# Fitting a nanobody to a DUF4440 protein

A methionine sits in a short loop of our target, a DUF4440 domain-containing protein from Bacillota, with a histidine on one side and a glycine on the other. Nearby strands, loops and a helix complete the site.

Target sequence: MKDAIQTSKTIWNAMHEENKEALETYIMPNAWFVHMGITADRDEEIAIIMKRGIVYDTINIEKQEVNTVGPVTFVYSKMKLTAIVNGQSVTNPFVVTEAYIEEEGKLRLASMSYTRINY

Starting nanobody: QVQLQESGGGLVQAGGSLRLSCTVSGRLEIFDAIGWFRQAAGKGREFVAAMAWRGDVAYHTDSVKGRFTISKDSAKNTMYLQMNSLKPEDTAVYYCAHFNWFLPYNSVENADNWGQGTQVTVSS

Co-folded model of the target and the binder:
């Protein structure tokens, strides 16, 4: 049985640990990532993580909700993310929309979009 | 570290137009951004406009919306500020600044590099 929440947590841990093999395993080759209106493909996202252009210092996932619509399983991850960018630590609250599709019996990430929460 | 050079400043009558250029030496990556700030005599630096290097996401401060437009030419590694309907209150030294798009774009403290500035003077 595929567990979308477990797959989500595996990807977030891989971003924190800078684990390239795990990221390539669980992310579709043609996946897109959206950060504050900027779109990156998988290889661009992995490259910036690997060269520490963004360091995922603390990923505090507060809540995850799952919704399946046709062939797509969505995980909505509410979190406080502390990233280090240019030596500066920045903490932002997000709801991250994660879209998963099943490929060869495994869930793989097809899209990830960061929505900043404005309190 | 990227280096920035402004050009295009000058003296112009109220109602006129100028286009400022910020030429960047070095490679810009997907989360790099260029912003324009200005400093009138005796005042602090204030945010004017910013644009992410990837895509077309841009912001303008309220006092310049509809009059100023930030844009880019990726082939020339250059960011532009088109200034129309200029007012005497726009008189300032205009600086371009480099920052990462994940940081607040309207804060002077988040810029990691600055150009030397170009003077814009708007006569009445």
């Amino acid at each position: 049985m595929k567990d979308a929440i477990q797959t989500s947590k595996t990807i977030w841990n891989a971003m924190h640990e800078e684990n390239k093999e795990a990221l390539e395993t669980y992310i579709m080759p043609n996946a897109w990532f959206v950060h504050m209106g900027i779109t990156a493909d998988r290889d661009e996202e992995i490259a910036i993580i690997m060269k520490r252009g963004i360091v995922y210092d603390t990923i505090n996932i507060e809540k995850q909700e799952v919704n399946t619509v046709g062939p797509v399983t969505f995980v909505y991850s509410k979190m406080k993310l502390t990233a280090i960018v240019n030596g500066q630590s920045v903490t932002n609250p997000f709801v991250v929309t994660e879209a998963y599709i099943e490929e060869e019996g495994k869930l793989r990430l097809a899209s990830m979009s960061y929505t900043r929460i404005n309190y | 570290q990227v280096q920035l050079q402004e050009s295009g400043g000058g003296l112009v009558q109220a109602g006129g137009s100028l286009r400022l250029s910020c030429t960047v030496s070095g490679r810009l990556e997907i989360f790099d951004a260029i912003g324009w700030f200005r400093q009138a005599a005796g005042k602090g630096r204030e945010f004017v406009a910013a644009m992410a290097w990837r895509g077309d996401v841009a912001y303008h401060t309220d006092s310049v919306k509809g009059r100023f437009t930030i844009s880019k030419d990726s082939a020339k590694n250059t960011m532009y500020l088109q200034m129309n309907s200029l007012k005497p209150e726009d008189t300032a030294v205009y600086y371009c600044a480099h920052f990462n798009w994940f940081l607040p774009y309207n804060s002077v403290e988040n810029a990691d590099n600055w150009g030397q500035g170009t003077q814009v003077t708007v006569s009445s």

None of these binders has been made or assayed, so every structure and outcome is a prediction. Numbering runs sequentially along each chain, without an antibody scheme. Each mutant is compared with the parent, the best design so far.

## Ile30 to Leu and Asn100 to Ala

Problem: What happens with Ile30 to Leu in binding loop CDR1 and Asn100 to Ala in CDR3?

Solution: The pair is predicted to impair binding severely. In the parent, Ile30 touches target Glu44 and Asn100 touches target Val85. The mutant cannot be placed reliably, and either substitution could be responsible.

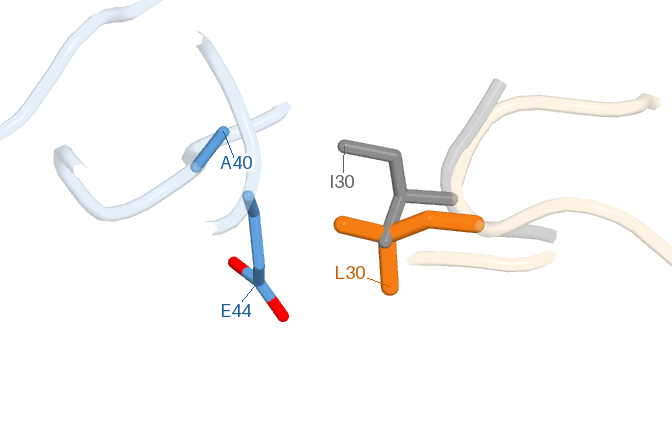
Ile30 to Leu, overlaid on the parent's pose near target Ala40 and Glu44, with the old side chain gray, the new orange and target residues blue. Throughout, dashed lines are the polar contacts of just the one model drawn; only those that persist from model to model count as bonds in the text.

## Ile30 to Arg

Problem: Does Ile30 to Arg, adding a positive charge, suit the site?

Solution: It is predicted to impair binding. Isoleucine rests against target Glu44, and although arginine could in principle pair with that acid, no dependable pose emerges. A compact, branched side chain may fit better.

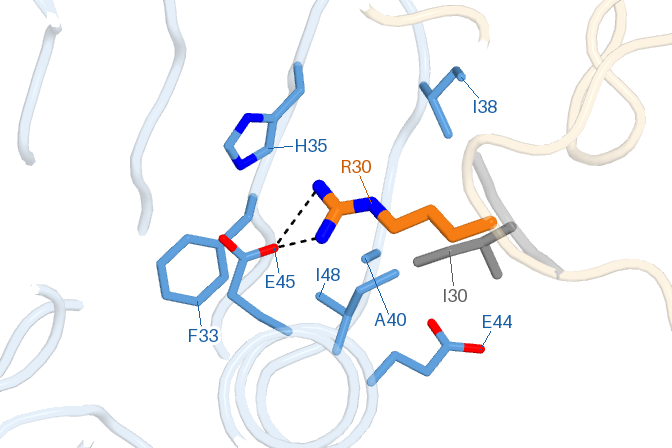
Ile30 to Arg near target Ala40, Glu44 and Ile48.

## Phe102 to Met

Problem: How does Phe102 to Met, trading a ring for a flexible chain, fare?

Solution: This substitution is predicted to improve binding, and the mutant becomes the parent. Methionine keeps the contacts with target His35 and Ile54 and exchanges target Val85 for Ile48. The pose shifts, bringing binder Trp101 against target His35 while binder Phe31 and Arg54 leave target Ile38. Flexibility may let methionine settle between the target's isoleucines.

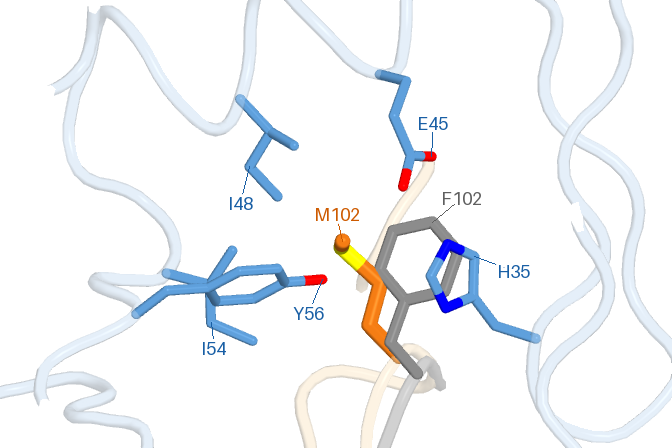
Phe102 to Met near target His35, Ile48 and Ile54, with the old binder overlaid on the new pose.

## Phe31 to Gly

Problem: What does removing a side chain with Phe31 to Gly do?

Solution: It is predicted to impair binding greatly. The ring lies against target Ala40, Glu44 and Ile48, and without it the placement is uncertain. Glycine probably leaves a gap and loosens CDR1.

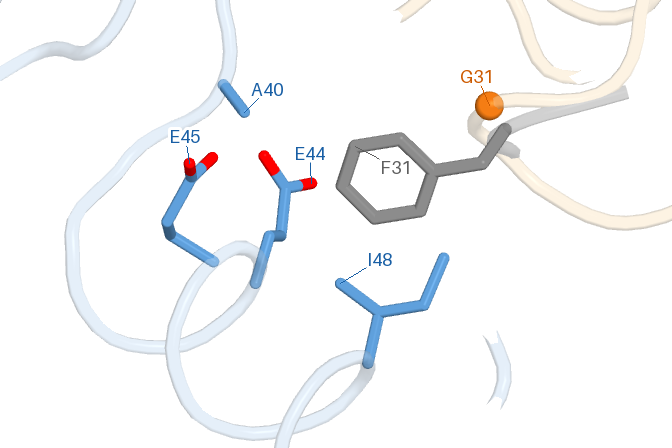
Phe31 to Gly, overlaid on the parent's pose near target Ala40, Glu44 and Ile48.

## Asn100 to Asp

Problem: Asn100 to Asp keeps the shape and adds a charge, but with what effect?

Solution: The change is predicted to impair binding sharply. Asparagine contacts target Val85, whereas aspartate yields no convincing complex. Burying a charge beside that nonpolar residue may be costly.

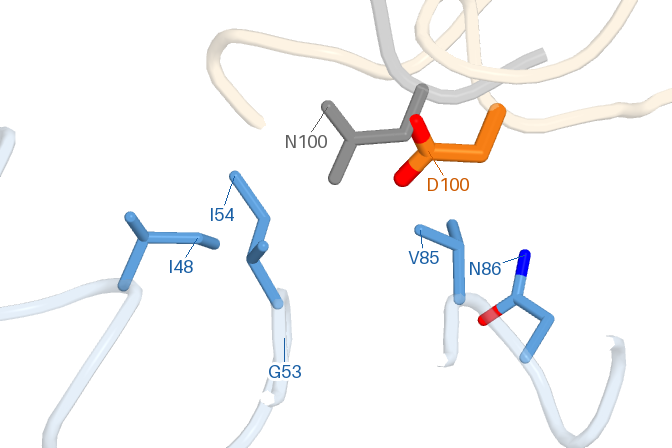
Asn100 to Asp near target Gly53, Ile54 and Val85.

## Arg54 to Tyr and Pro104 to Arg

Problem: What follows from Arg54 to Tyr in CDR2 with Pro104 to Arg in CDR3?

Solution: Together they are predicted to impair binding heavily. Arg54 forms a salt bridge with target Glu44, and Pro104 nestles against target Met36, Asn92, Phe94 and Arg116. The mutant has no trustworthy pose, perhaps through loss of the bridge, repulsion from target Arg116, or both.

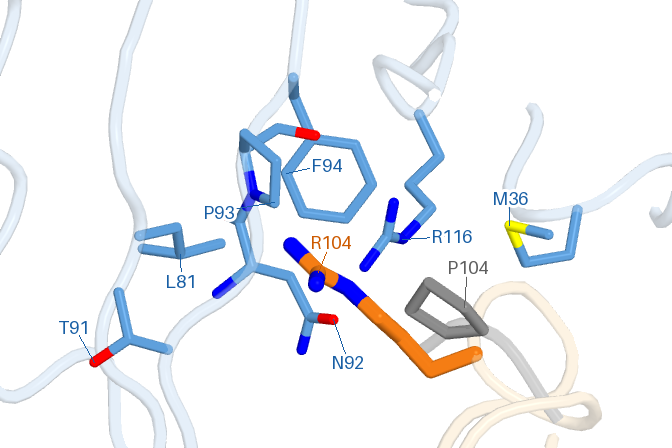
Pro104 to Arg, overlaid on the parent's pose near target Met36, Phe94 and Arg116.

## Pro104 to Gly

Problem: How does Pro104 to Gly, which frees the backbone, compare?

Solution: Glycine is predicted to improve binding and is carried forward. It only grazes target Met36, Phe94 and Arg116, where proline sat snugly. Elsewhere, binder Ile30 gains target Ala40 and Ile48, and binder Phe31 regains target His35, while both leave target Glu44. A smaller, freer residue may let the other loops seat better.

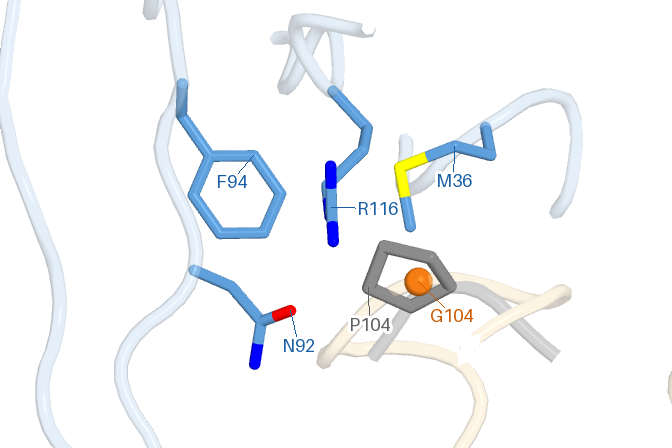
Pro104 to Gly near target Met36, Asn92, Phe94 and Arg116.

## Leu28 to Thr and Met102 to Phe

Problem: What if Leu28 to Thr accompanies the reversal Met102 to Phe?

Solution: This mutant is predicted to impair binding markedly. Position 28 has no consistent contact either way. Phe102 keeps target His35 and Ile54 and adds Ala83, but binder Tyr59 and Asn100 lose hydrogen bonds to the target backbone. The ring may displace the loops, though this pair cannot isolate its effect.

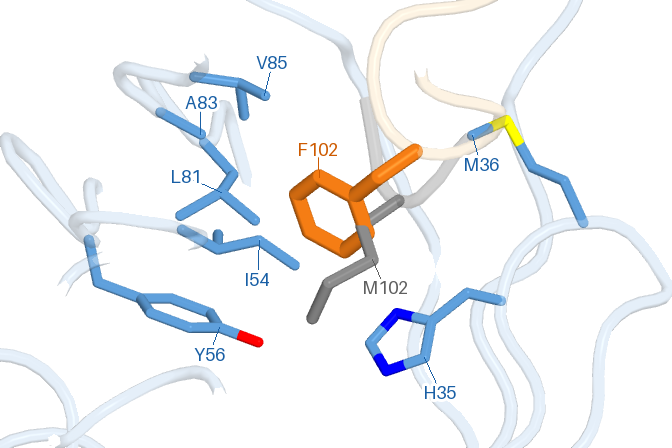
Met102 to Phe near target His35, Ile54 and Ala83.

## Leu28 to Thr and Glu29 to Asp

Problem: What if Leu28 to Thr comes with Glu29 to Asp?

Solution: The combination is predicted to improve binding, so both substitutions enter the parent. Thr28 now brushes target Lys51, while Asp29 gives up glutamate's salt bridge to that lysine and skims target Ile48 and Gly53. Binder Ile30 trades target Ala40 for Glu44, and binder Tyr105 gains target Met36. These contacts do not clearly explain the gain, and neither substitution can claim it alone.

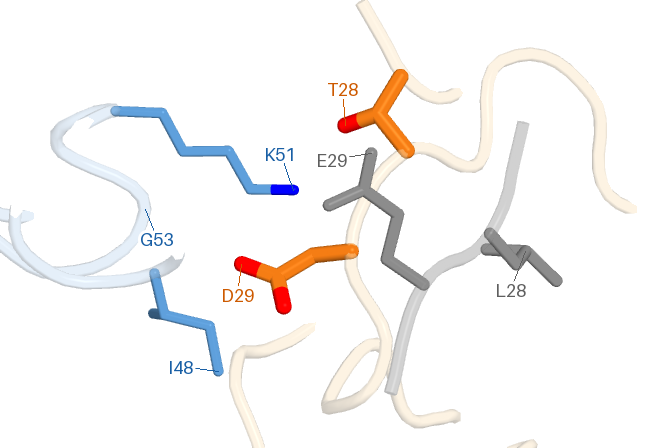
Leu28 to Thr and Glu29 to Asp near target Ile48, Lys51 and Gly53.

## Thr28 to Tyr and Arg54 to Met

Problem: How do Thr28 to Tyr and Arg54 to Met work together?

Solution: They are predicted to impair binding severely. Thr28 only brushes target Lys51, but Arg54 touches target Ile38, hydrogen bonds to the backbone of target Thr39 and pairs with target Glu44. Methionine cannot replace those polar links, which may explain the unresolved pose, although tyrosine could contribute.

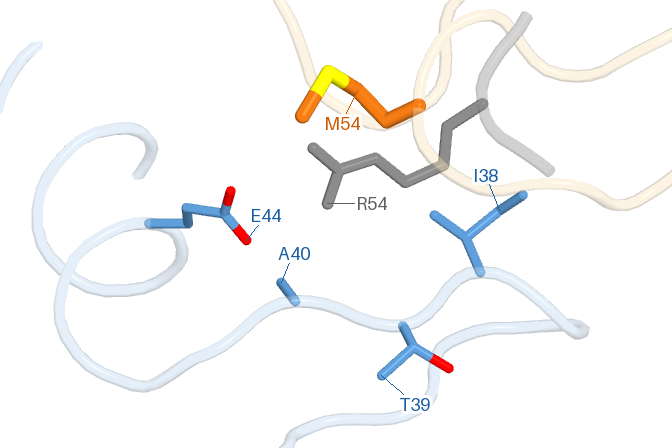
Arg54 to Met near target Ile38, Thr39 and Glu44.

## Ala52 to Leu and Asn110 to Gly

Problem: What comes of combining Ala52 to Leu with Asn110 to Gly?

Solution: The two are predicted to impair binding greatly. Ala52 lightly touches target Ile38, and Asn110 hydrogen bonds to target Asn92. The mutant lacks a reliable pose, possibly from crowding by leucine or loss of the amide.

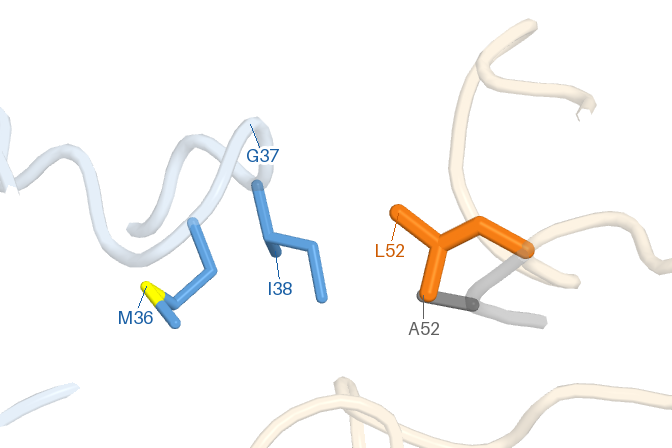
Ala52 to Leu near target Met36, Gly37 and Ile38.

## Asn110 to Asp

Problem: Does Asn110 to Asp, turning an amide into an acid, matter?

Solution: It is predicted to impair binding sharply. The hydrogen bond to target Asn92 survives, but binder Tyr59 and Asn100 lose their bonds to the target backbone, and binder Trp101 no longer rests against target His35. The local contacts do not explain these distant losses.

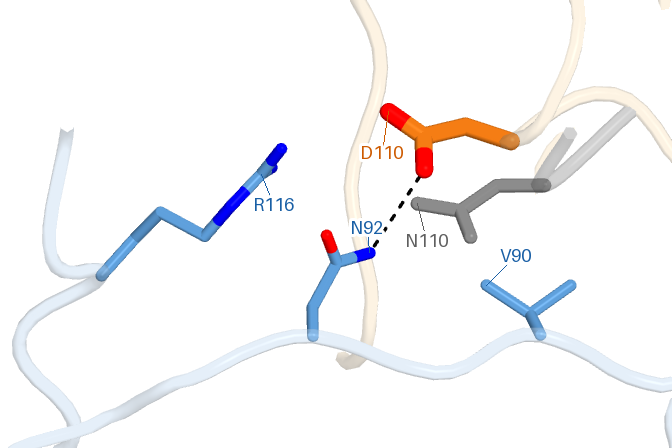
Asn110 to Asp near target Val90, Asn92 and Arg116.

## Tyr59 to Trp

Problem: What does Tyr59 to Trp, a larger aromatic, bring to CDR2?

Solution: Tryptophan is predicted to impair binding heavily. Tyrosine hydrogen bonds to the backbone of target Met36, while the mutant finds no clear placement. The bulkier ring, lacking a hydroxyl, probably cannot reproduce that bond.

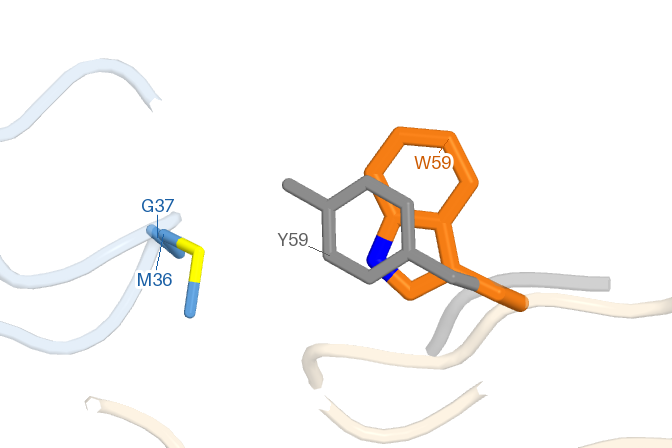
Tyr59 to Trp near target Met36 and Gly37.

## Phe31 to Trp

Problem: How does CDR1 respond to Phe31 to Trp?

Solution: The larger ring is predicted to impair binding. Both rings contact target His35, Ile38, Ala40 and Ile48. Binder Asp29 gains a salt bridge with target Lys51, but binder Ile30 loses target Ile48, suggesting that tryptophan nudges its neighbor aside.

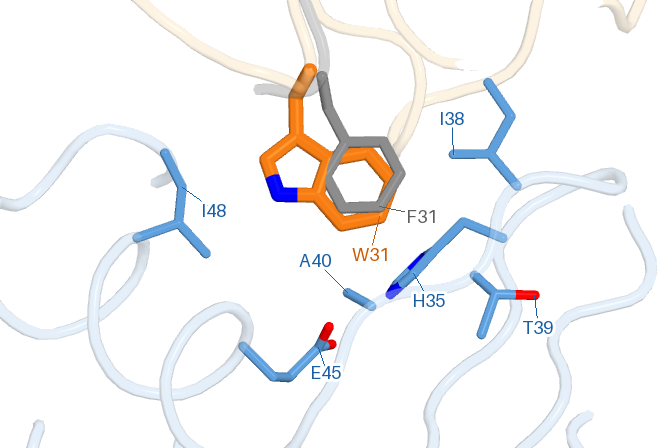
Phe31 to Trp near target His35, Ile38, Ala40 and Ile48.

## Asp29 to Tyr

Problem: What happens when Asp29 to Tyr replaces a charge with a ring?

Solution: This is predicted to impair binding markedly. Tyrosine presses against target Gly53, which aspartate only skimmed, but binder Tyr59 and Tyr105 lose their contacts with target Met36. Added bulk may tilt the nanobody.

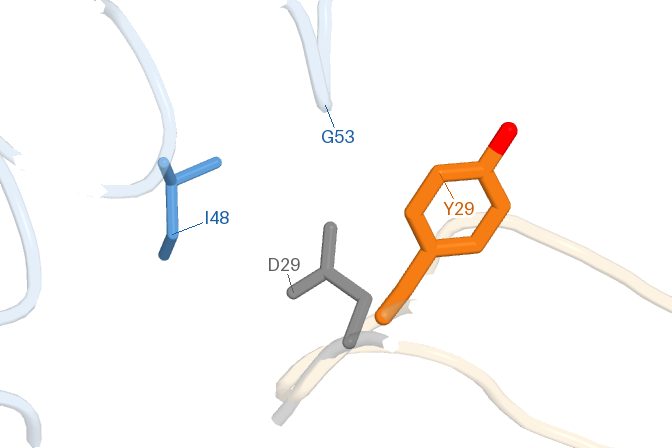
Asp29 to Tyr near target Ile48 and Gly53.

## Phe31 to Val

Problem: How does Phe31 to Val, smaller but still nonpolar, fare?

Solution: Valine is predicted to impair binding severely. It is probably too short to span target His35, Ile38, Ala40 and Ile48 as phenylalanine does, and the pose becomes uncertain. Alongside glycine and tryptophan, this suggests a preference for phenylalanine's size.

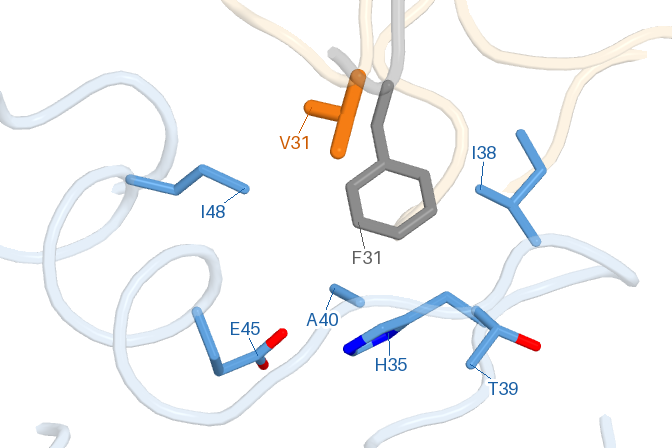
Phe31 to Val near target His35, Ile38, Ala40 and Ile48.

## Ala52 to Glu

Problem: What does Ala52 to Glu do by adding length and charge?

Solution: It is predicted to impair binding greatly. Alanine just reaches target Ile38, and glutamate gives no credible complex. As with the mutant carrying leucine here, space may be short.

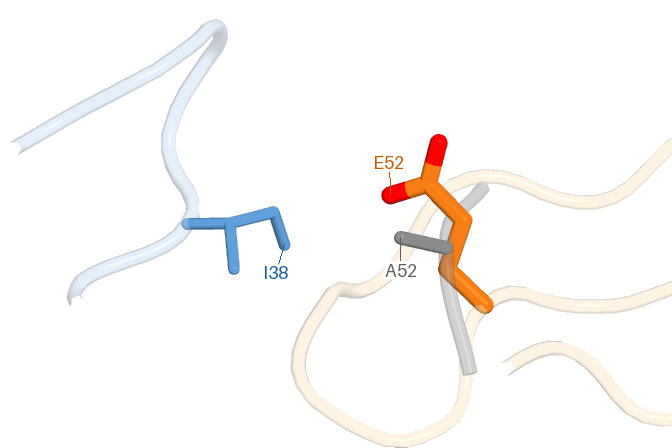
Ala52 to Glu near target Ile38.

## Leu103 to Asn and Ala111 to Ser

Problem: How does CDR3 take two polar substitutions, Leu103 to Asn and Ala111 to Ser?

Solution: Jointly they are predicted to impair binding sharply. Leu103 lies against target Ile54 and bonds through its backbone to target Asn92, while Ala111 grazes target Val85 and Asn86. The mutant's placement is unclear. Lost nonpolar contact is a plausible cause, but the two effects cannot be separated.

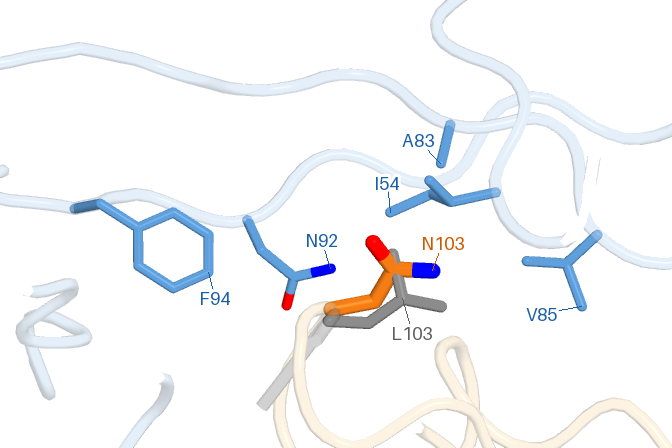
Leu103 to Asn, overlaid on the parent's pose near target Ile54, Val85 and Asn92.

## What this target wants

The best design carries Leu28 to Thr, Glu29 to Asp, Phe102 to Met and Pro104 to Gly. Together they are predicted to improve binding greatly over the start, with a confidently modelled interface.

Final nanobody: QVQLQESGGGLVQAGGSLRLSCTVSGRTDIFDAIGWFRQAAGKGREFVAAMAWRGDVAYHTDSVKGRFTISKDSAKNTMYLQMNSLKPEDTAVYYCAHFNWMLGYNSVENADNWGQGTQVTVSS

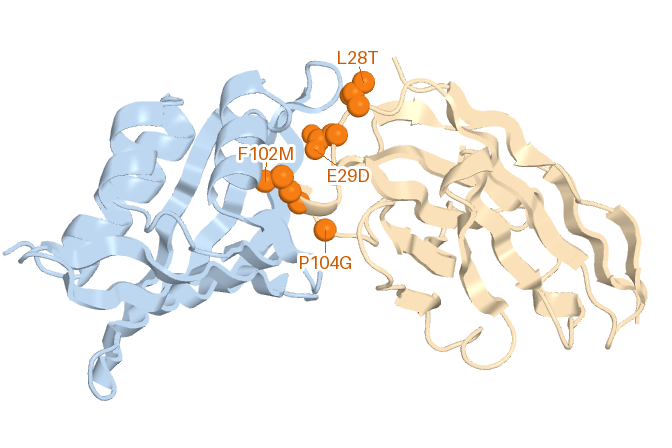
The final complex, with the target pale blue, the binder pale orange and the substituted side chains as orange spheres.

The predictions favor nonpolar side chains of well-matched size over target His35, Met36, Ile38, Ile48 and Ile54. Binder Ile30, Phe31, Trp101, Met102 and Leu103 supply much of that cover, with phenylalanine preferred at 31 and flexible methionine at 102.

Around this core, they favor keeping the binder's polar links: Arg54 to target Glu44, Tyr59 and Trp101 to the backbone of target Met36, Asn100 to the backbone of target Gly53, and Asn110 to target Asn92. Small residues suit binder positions 52 and 104, and Thr28 and Asp29 are favored as a pair.

They argue against acids at binder positions 52, 100 and 110, arginine at 30, tyrosine at 29 and tryptophan at 31 or 59. An extra local contact seems a poor trade when hydrogen bonds to the target's backbone are lost with it.